Engineer: The target is a DUF982 domain-containing protein, or possibly one domain of it.

Target sequence: MPPGNSTWTDPVELTLQSGLERTFREPYDALYFLEEEWPTRSGAAYERAKRWCRLAIETDEAADVARKAFIAAARQAGMLAGAGVGRGNSSAGGRMAVA

Starting minibinder: SMSERLERIKERLVEVMVKKLKEQFGDEEVSEESLAAVFRRLLEDIDSFDELKRFVRQFVRDFNFSESVLEELEEVVDS

In silico complex, binder last:
């Protein structure tokens, strides 16, 4: 990996369609997820998130913009933690994926 | 001087690119200052107008802007 990978001071938490929670701490991991595991790989927010995360891997100044773009893509895909509170998905416990 | 002109054109480019990008995000969540910091940093290492034009072309491709936006940005480089 190139040196100088940016990280997010405030990580992004997603709730996947399976109900599994995932935490993203850097643009590199977010980009991999967007490219390989995203449920709907289309749309303006999705494409912006990929481009900004790719840029943030090389440029620390882009980290905040990439974080916000990733959140916007996750919101549009219905995977943003907290944004899904009203979806009727009642989880029995506040389990966090610990890794 | 040519160095001063290059820097002035970079500043103008940042302003235009940020405005175009802000339209893609709308009014929410992404500030113009954050966008400007990104492109000011990316342009910092560019020392020639040829490189600046190449950067502009890549920018338009990377963010899926139209040919009219490319023409606008190239006019700034040529100004």
């Amino acid at each position: 990996m190139p040196p100088g990978n940016s990280t997010w001071t405030d990580p992004v938490e997603l709730t996947l369609q399976s109900g599994l929670e995932r935490t993203f701490r850097e643009p590199y991991d977010a980009l991999y997820f967007l490219e390989e595991e995203w449920p709907t790989r289309s749309g303006a927010a999705y494409e912006r998130a990929k481009r900004w995360c790719r840029l943030a891997i090389e440029t620390d100044e882009a980290a905040d913009v990439a974080r916000k773009a990733f959140i916007a893509a996750a919101r549009q895909a219905g995977m943003l933690a907290g944004a899904g509170v009203g979806r009727g998905n009642s989880s029995a416990g506040g389990r966090m994926a610990v890794a | 001087s040519m160095s001063e002109r290059l820097e002035r054109i970079k500043e103008r480019l940042v302003e235009v690119m940020v405005k175009k990008l802000k339209e893609q995000f709308g009014d929410e969540e992404v500030s113009e200052e954050s966008l400007a910091a990104v492109f000011r940093r990316l342009l910092e290492d560019i020392d020639s107008f040829d490189e600046l034009k190449r950067f502009v072309r890549q920018f338009v491709r990377d963010f899926n802007f139209s040919e009219s936006v490319l023409e606008e940005l190239e006019e700034v480089v040529d100004s």

Analyst: All structures here are computed, and every verdict on binding comes from a predicted interface rather than a measurement.

Engineer: What happens with V16I and D62Y in the binder?

Analyst: The predicted effect is positive, and this variant becomes the baseline. Position 16, in helix 1, makes no lasting contact either way. In helix 3, Tyr62 keeps the backbone hydrogen bond Asp62 makes to target Arg51, while also lying against that residue and hydrogen-bonding to its backbone. The ring plausibly helps, though neither substitution is tested alone.

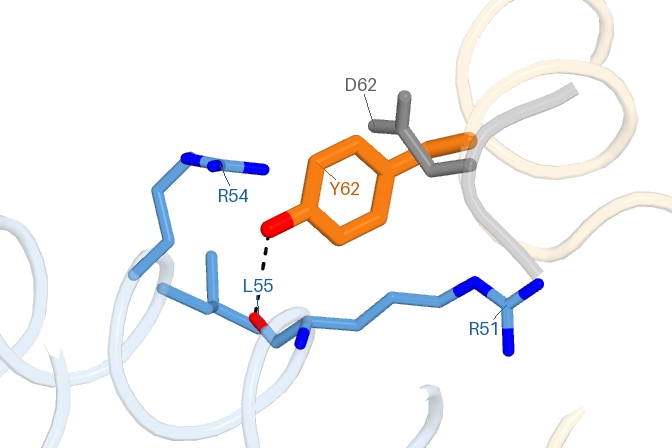
D62Y near target Arg51, Arg54 and Leu55, with the old side chain gray, the new one orange and target residues blue. Only one of the repeated predictions is pictured each time, with dashes for its possible hydrogen bonds; some don't hold up in repeat predictions, and the text doesn't count them.

Engineer: And L21W with F25M?

Analyst: That is expected to be a much weaker binder. In the baseline, Leu21 in helix 1 and Phe25 in the following loop both rest against target Trp52, and Phe25 also meets target Arg48. The variant has no reliable placement, so crowding by the larger tryptophan is only a guess.

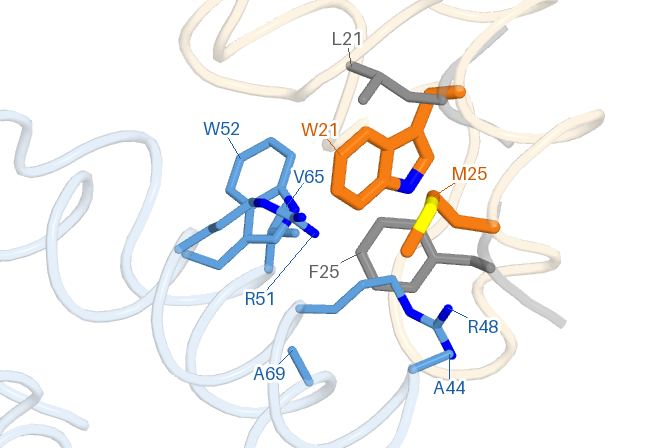
L21W and F25M laid onto the baseline pose, with target residues including Arg48, Trp52 and Val65.

Engineer: How about F25K and L35M?

Analyst: They are predicted to destabilize the complex greatly, leaving its arrangement uncertain. Leu35, in helix 2, normally covers target Trp52 and Val65. Lysine at 25 would bring a positive charge near target Arg48, an unlikely fit, but the methionine may also contribute.

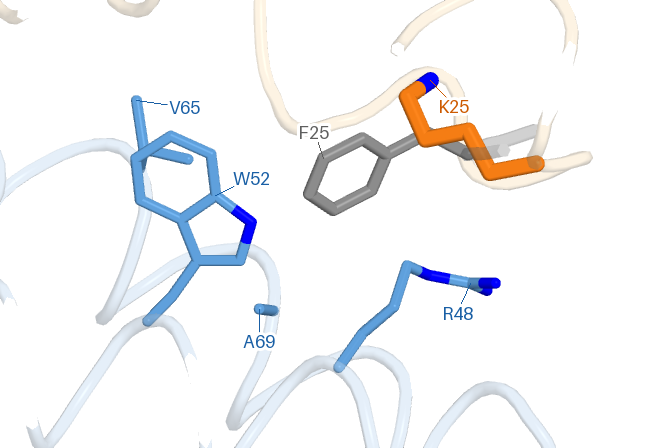
F25K laid onto the baseline pose, beside target Arg48, Trp52, Val65 and Ala69.

Engineer: What do F25D and F63W do?

Analyst: The variant is far less likely to bind, by the model. Asp25 forms a salt bridge with target Arg48 but gives up Trp52, as does binder Leu21, and binder Leu35 leaves target Val65. Trp63, in helix 3, keeps target Trp52 and adds Arg51. The new contacts apparently cannot repay the lost hydrophobic cover.

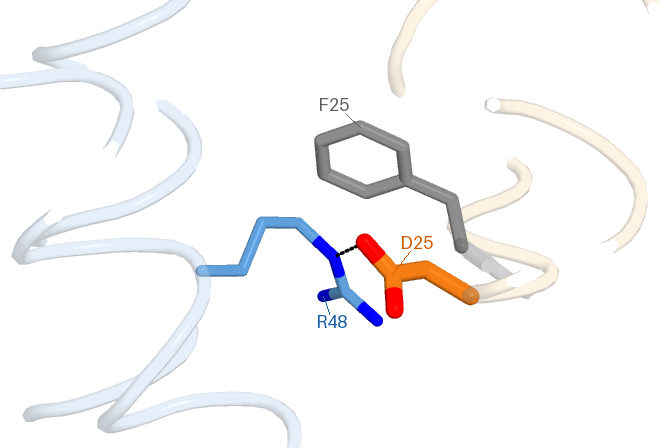
F25D beside target Arg48, with the old binder laid onto the new pose.

Engineer: Suppose we pair L42T with Y62D.

Analyst: The predicted effect is strongly negative. Leu42, in helix 2, sits against target Leu55 and Thr59, whereas the smaller, polar threonine only grazes Thr59. Returning to Asp62 leaves just its backbone hydrogen bond to target Arg51. Both substitutions remove packing, and either could be responsible.

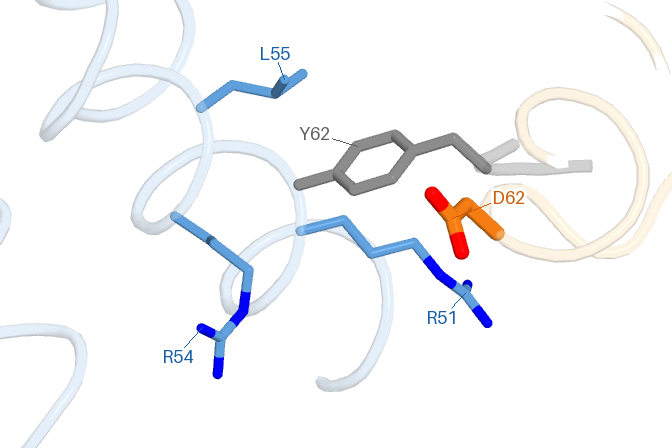
Y62D beside target Arg51, Arg54 and Leu55.

Engineer: What about E28I and A37R?

Analyst: This variant is predicted to bind more tightly and becomes the baseline. Glu28, in the loop, has no steady partner, but Ile28 nestles against target Arg48, Lys68 and Ala72, probably using the long residues' hydrocarbon stems. In helix 2, Arg37 leans on target Glu61, which alanine hardly reaches. Binder Asp27 also gains a salt bridge to target Arg48.

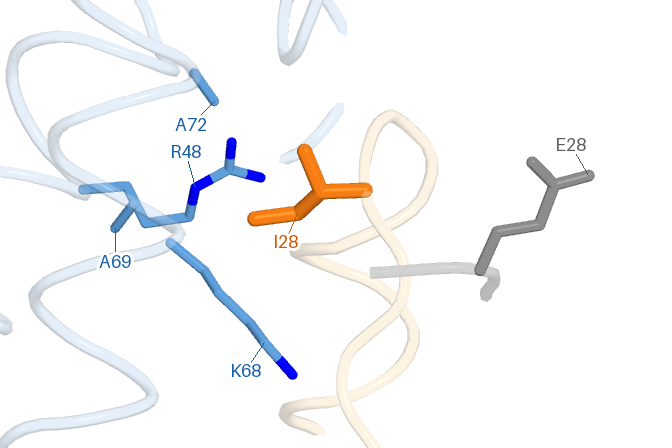
E28I among target Arg48, Lys68, Ala69 and Ala72, with the old binder laid onto the new pose.

Engineer: How do K20Q and D50E fare?

Analyst: They give what is expected to be a weaker binder. Neither position, in helices 1 and 3, holds the target before or after. Binder Asp27 loses its salt bridge while binder Val30 and Tyr62 gain contacts, so there is no clear explanation.

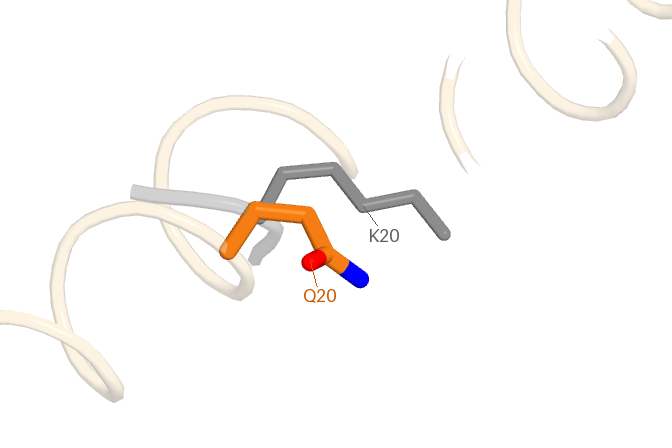
K20Q, with no target residue close enough to draw.

Engineer: And D27Q with L42A?

Analyst: The pair is predicted to destabilize the complex substantially. Neutral Gln27 loses the salt bridge to target Arg48, and Ala42 seems too short to reach target Leu55 and Thr59. Binder Ile28 also leaves target Lys68. A new salt bridge from binder Arg41 to target Glu61 does not appear to compensate.

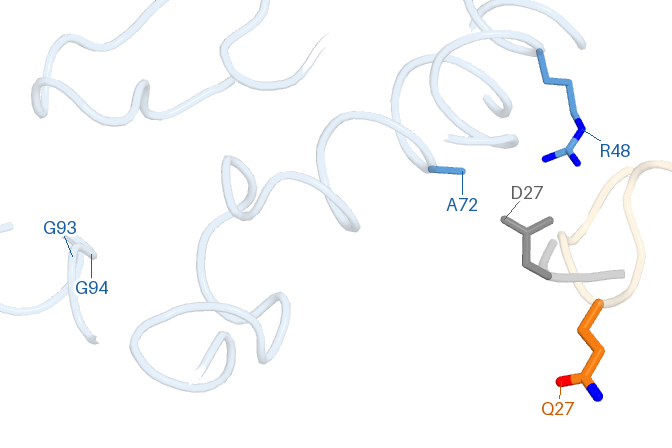
D27Q near target Arg48, Ala72, Gly93 and Gly94.

Engineer: What follows from E29K and F63H?

Analyst: The variant is less likely to bind, by the model. In the loop, Lys29 makes a backbone hydrogen bond to target Lys68, which Glu29 only brushes. His63 still meets target Trp52, but with a more polar ring. The cost may lie there or in lost contacts, including the binder's Asp27 salt bridge and Ile28 against target Lys68.

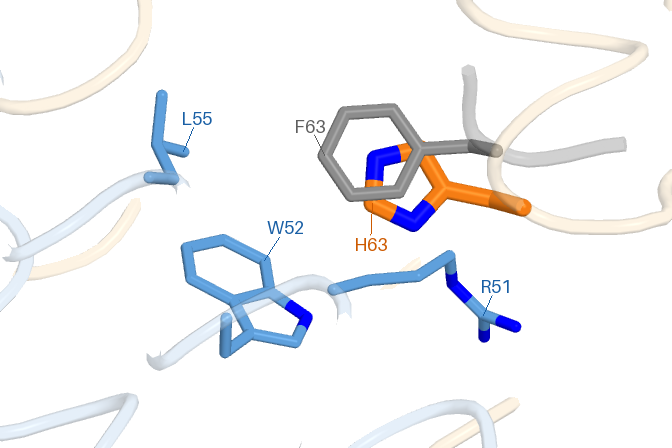
F63H beside target Arg51, Trp52 and Leu55.

Engineer: What if we make Q24Y and D27S?

Analyst: Binding is predicted to be far weaker, with no dependable docking arrangement. Both original residues hold target Arg48: Gln24, in helix 1, through a backbone hydrogen bond, and Asp27 through its charge. Serine cannot replace that charge, though the tyrosine's bulk could matter too.

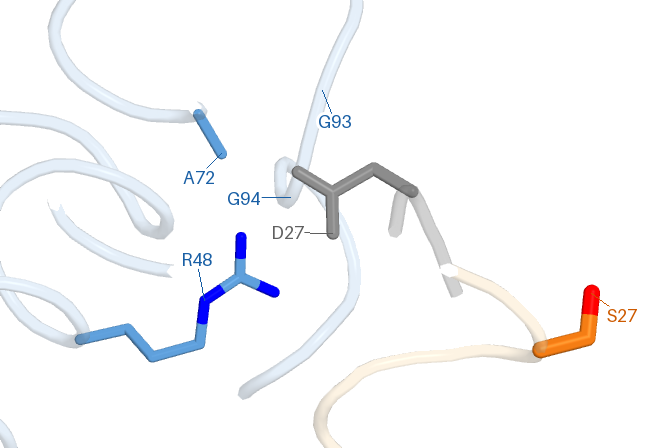
D27S laid onto the baseline pose, near target Arg48 and Ala72.

Engineer: How about R41I and F63M?

Analyst: The predicted effect is heavily negative, and the binder's position becomes uncertain. Arg41, in helix 2, normally lies against target Glu61, and Phe63 against target Trp52. The variant removes both a complementary charge and an aromatic ring, so the blame cannot be divided.

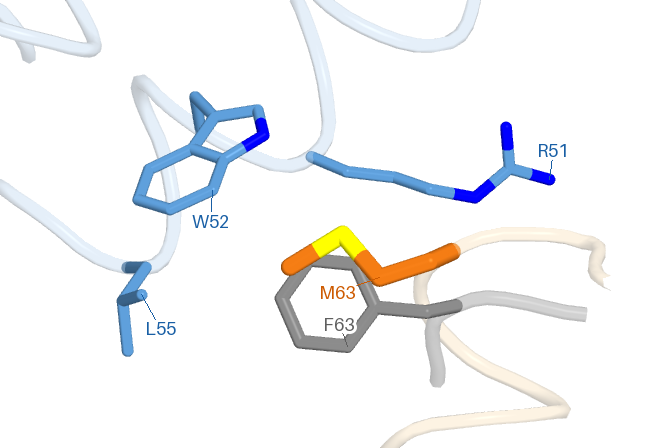
F63M near target Arg51, Trp52 and Leu55.

Engineer: And F39V with E71R?

Analyst: This is expected to be a stronger binder, and it becomes the baseline. Val39, in helix 2, gives up phenylalanine's contact with target Trp52, while position 71, in helix 4, stays out of the interface. Binder Arg41 picks up target Met1, and binder Leu42 leaves target Thr59. These shifts do not readily explain the gain.

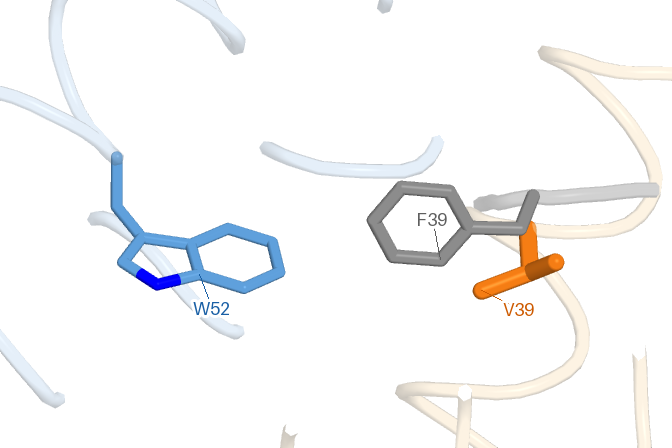
F39V near target Trp52.

Engineer: What do V30F and R37G bring?

Analyst: The variant is predicted to bind much more weakly. Phe30, in the loop, keeps target Val65 and adds Lys68, but binder Asp27 loses its salt bridge, Ile28 leaves target Lys68 and Arg41 leaves target Met1. Position 37 only skims target Glu61 either way. The ring may displace the loop, or glycine may loosen helix 2.

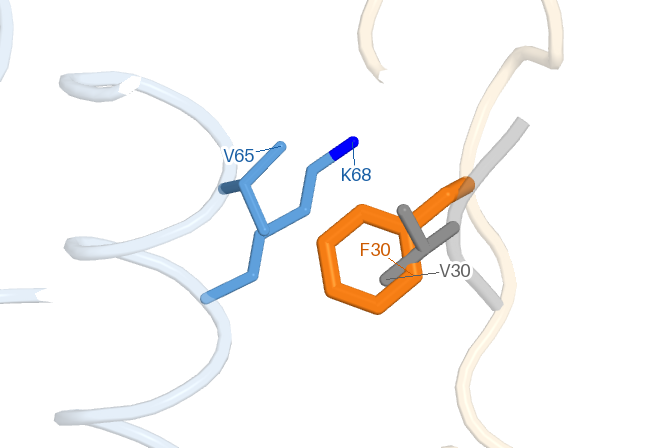
V30F beside target Val65 and Lys68.

Engineer: What about V38K and Y62P?

Analyst: They are predicted to destabilize the complex severely, and no trustworthy pose emerges. Val38, in helix 2, fits against target Trp52, Glu61 and Ala62, where lysine may be too long. Tyr62 by now lies along target Arg51 and Leu55, hydrogen-bonding to their backbones. Proline lacks that reach and could kink helix 3.

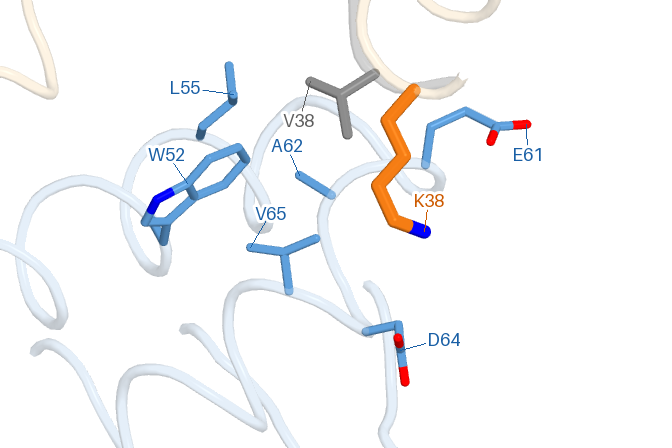
V38K among target residues including Trp52, Glu61, Ala62 and Val65.

Engineer: How do R41N and F63Y compare?

Analyst: By the model, this variant is much less likely to bind. Asn41 hydrogen-bonds to target Glu61 but loses Met1 and arginine's charge. Tyr63 stays on target Trp52, while binder Tyr62 loses its hydrogen bond to target Leu55. The added hydroxyl may fit poorly, although these modest shifts hardly account for so large a drop.

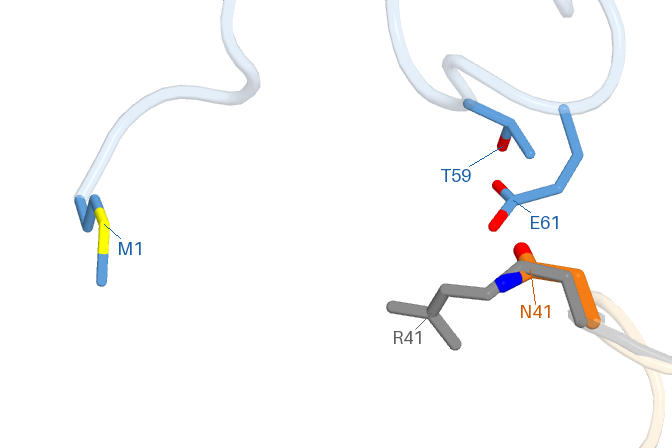
R41N near target Met1, Thr59 and Glu61.

Engineer: And L21Y with S34T?

Analyst: The predicted effect is sharply negative, with no convincing placement. Ser34, in helix 2, has only a glancing contact with target Val65, whereas Leu21 rests on target Trp52. As with tryptophan earlier, a large ring at 21 may not fit, though threonine's role is unresolved.

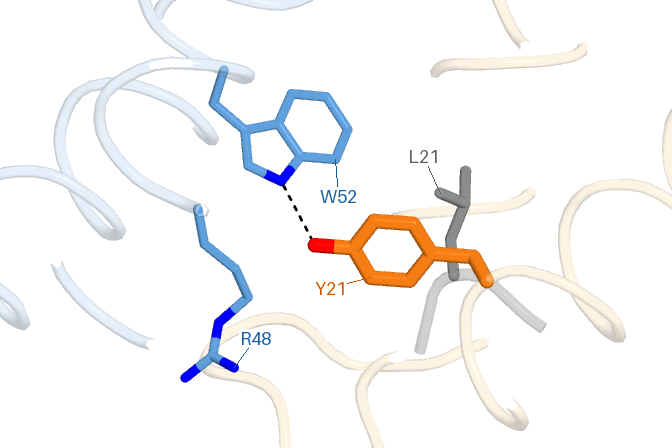
L21Y near target Arg48 and Trp52.

Engineer: What happens with F25I and R41K?

Analyst: The variant is predicted to bind more weakly. Ile25 keeps target Arg48 but loses Trp52 and Val65. Lys41 retains target Glu61 and trades Met1 for Thr59. Binder residues 28 to 30 gain contacts with target Lys68 and Ala69, yet these seem not to replace the phenylalanine's reach.

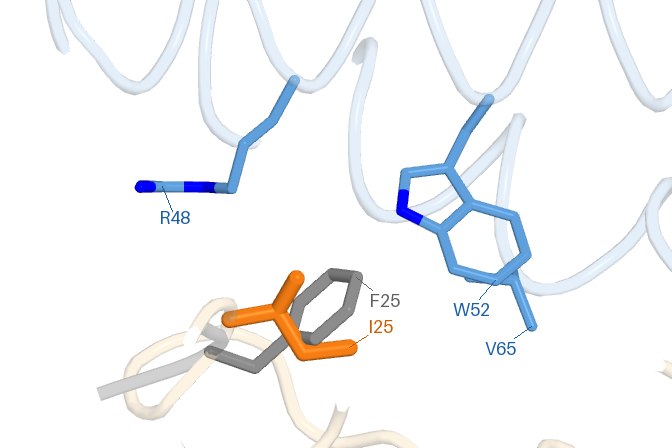
F25I beside target Arg48, Trp52 and Val65.

Engineer: Which design comes out best?

Analyst: The one carrying V16I, E28I, A37R, F39V, D62Y and E71R. It is predicted to bind far more tightly than the start, with a confidently modelled interface.

Final sequence: SMSERLERIKERLVEIMVKKLKEQFGDIEVSEESLARVVRRLLEDIDSFDELKRFVRQFVRYFNFSESVLRELEEVVDS

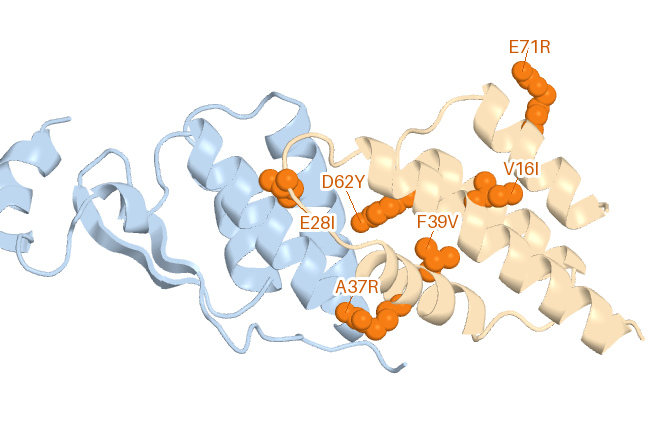
The final complex, with the target pale blue, the binder pale orange and side chains that differ from the start as orange spheres.

Engineer: So what does this target want from a binder?

Analyst: The predictions favor hydrophobic cover around target Trp52 and Val65, supplied by binder Leu21, Phe25, Val30, Leu35, Val38 and Phe63. Phe39 appears dispensable. Around that patch, they favor binder Gln24 and an acidic Asp27 at target Arg48, a hydrophobic Ile28 at target Lys68 and Ala72, Arg41 at target Glu61, and Tyr62 along target Arg51 and Leu55.

They disfavor large rings at binder positions 21 and 30, charges at 25 and 38, shortening Leu42, and replacing Phe25 or Phe63, even with similar residues. Because every variant pairs its substitutions, each single-position preference remains an inference.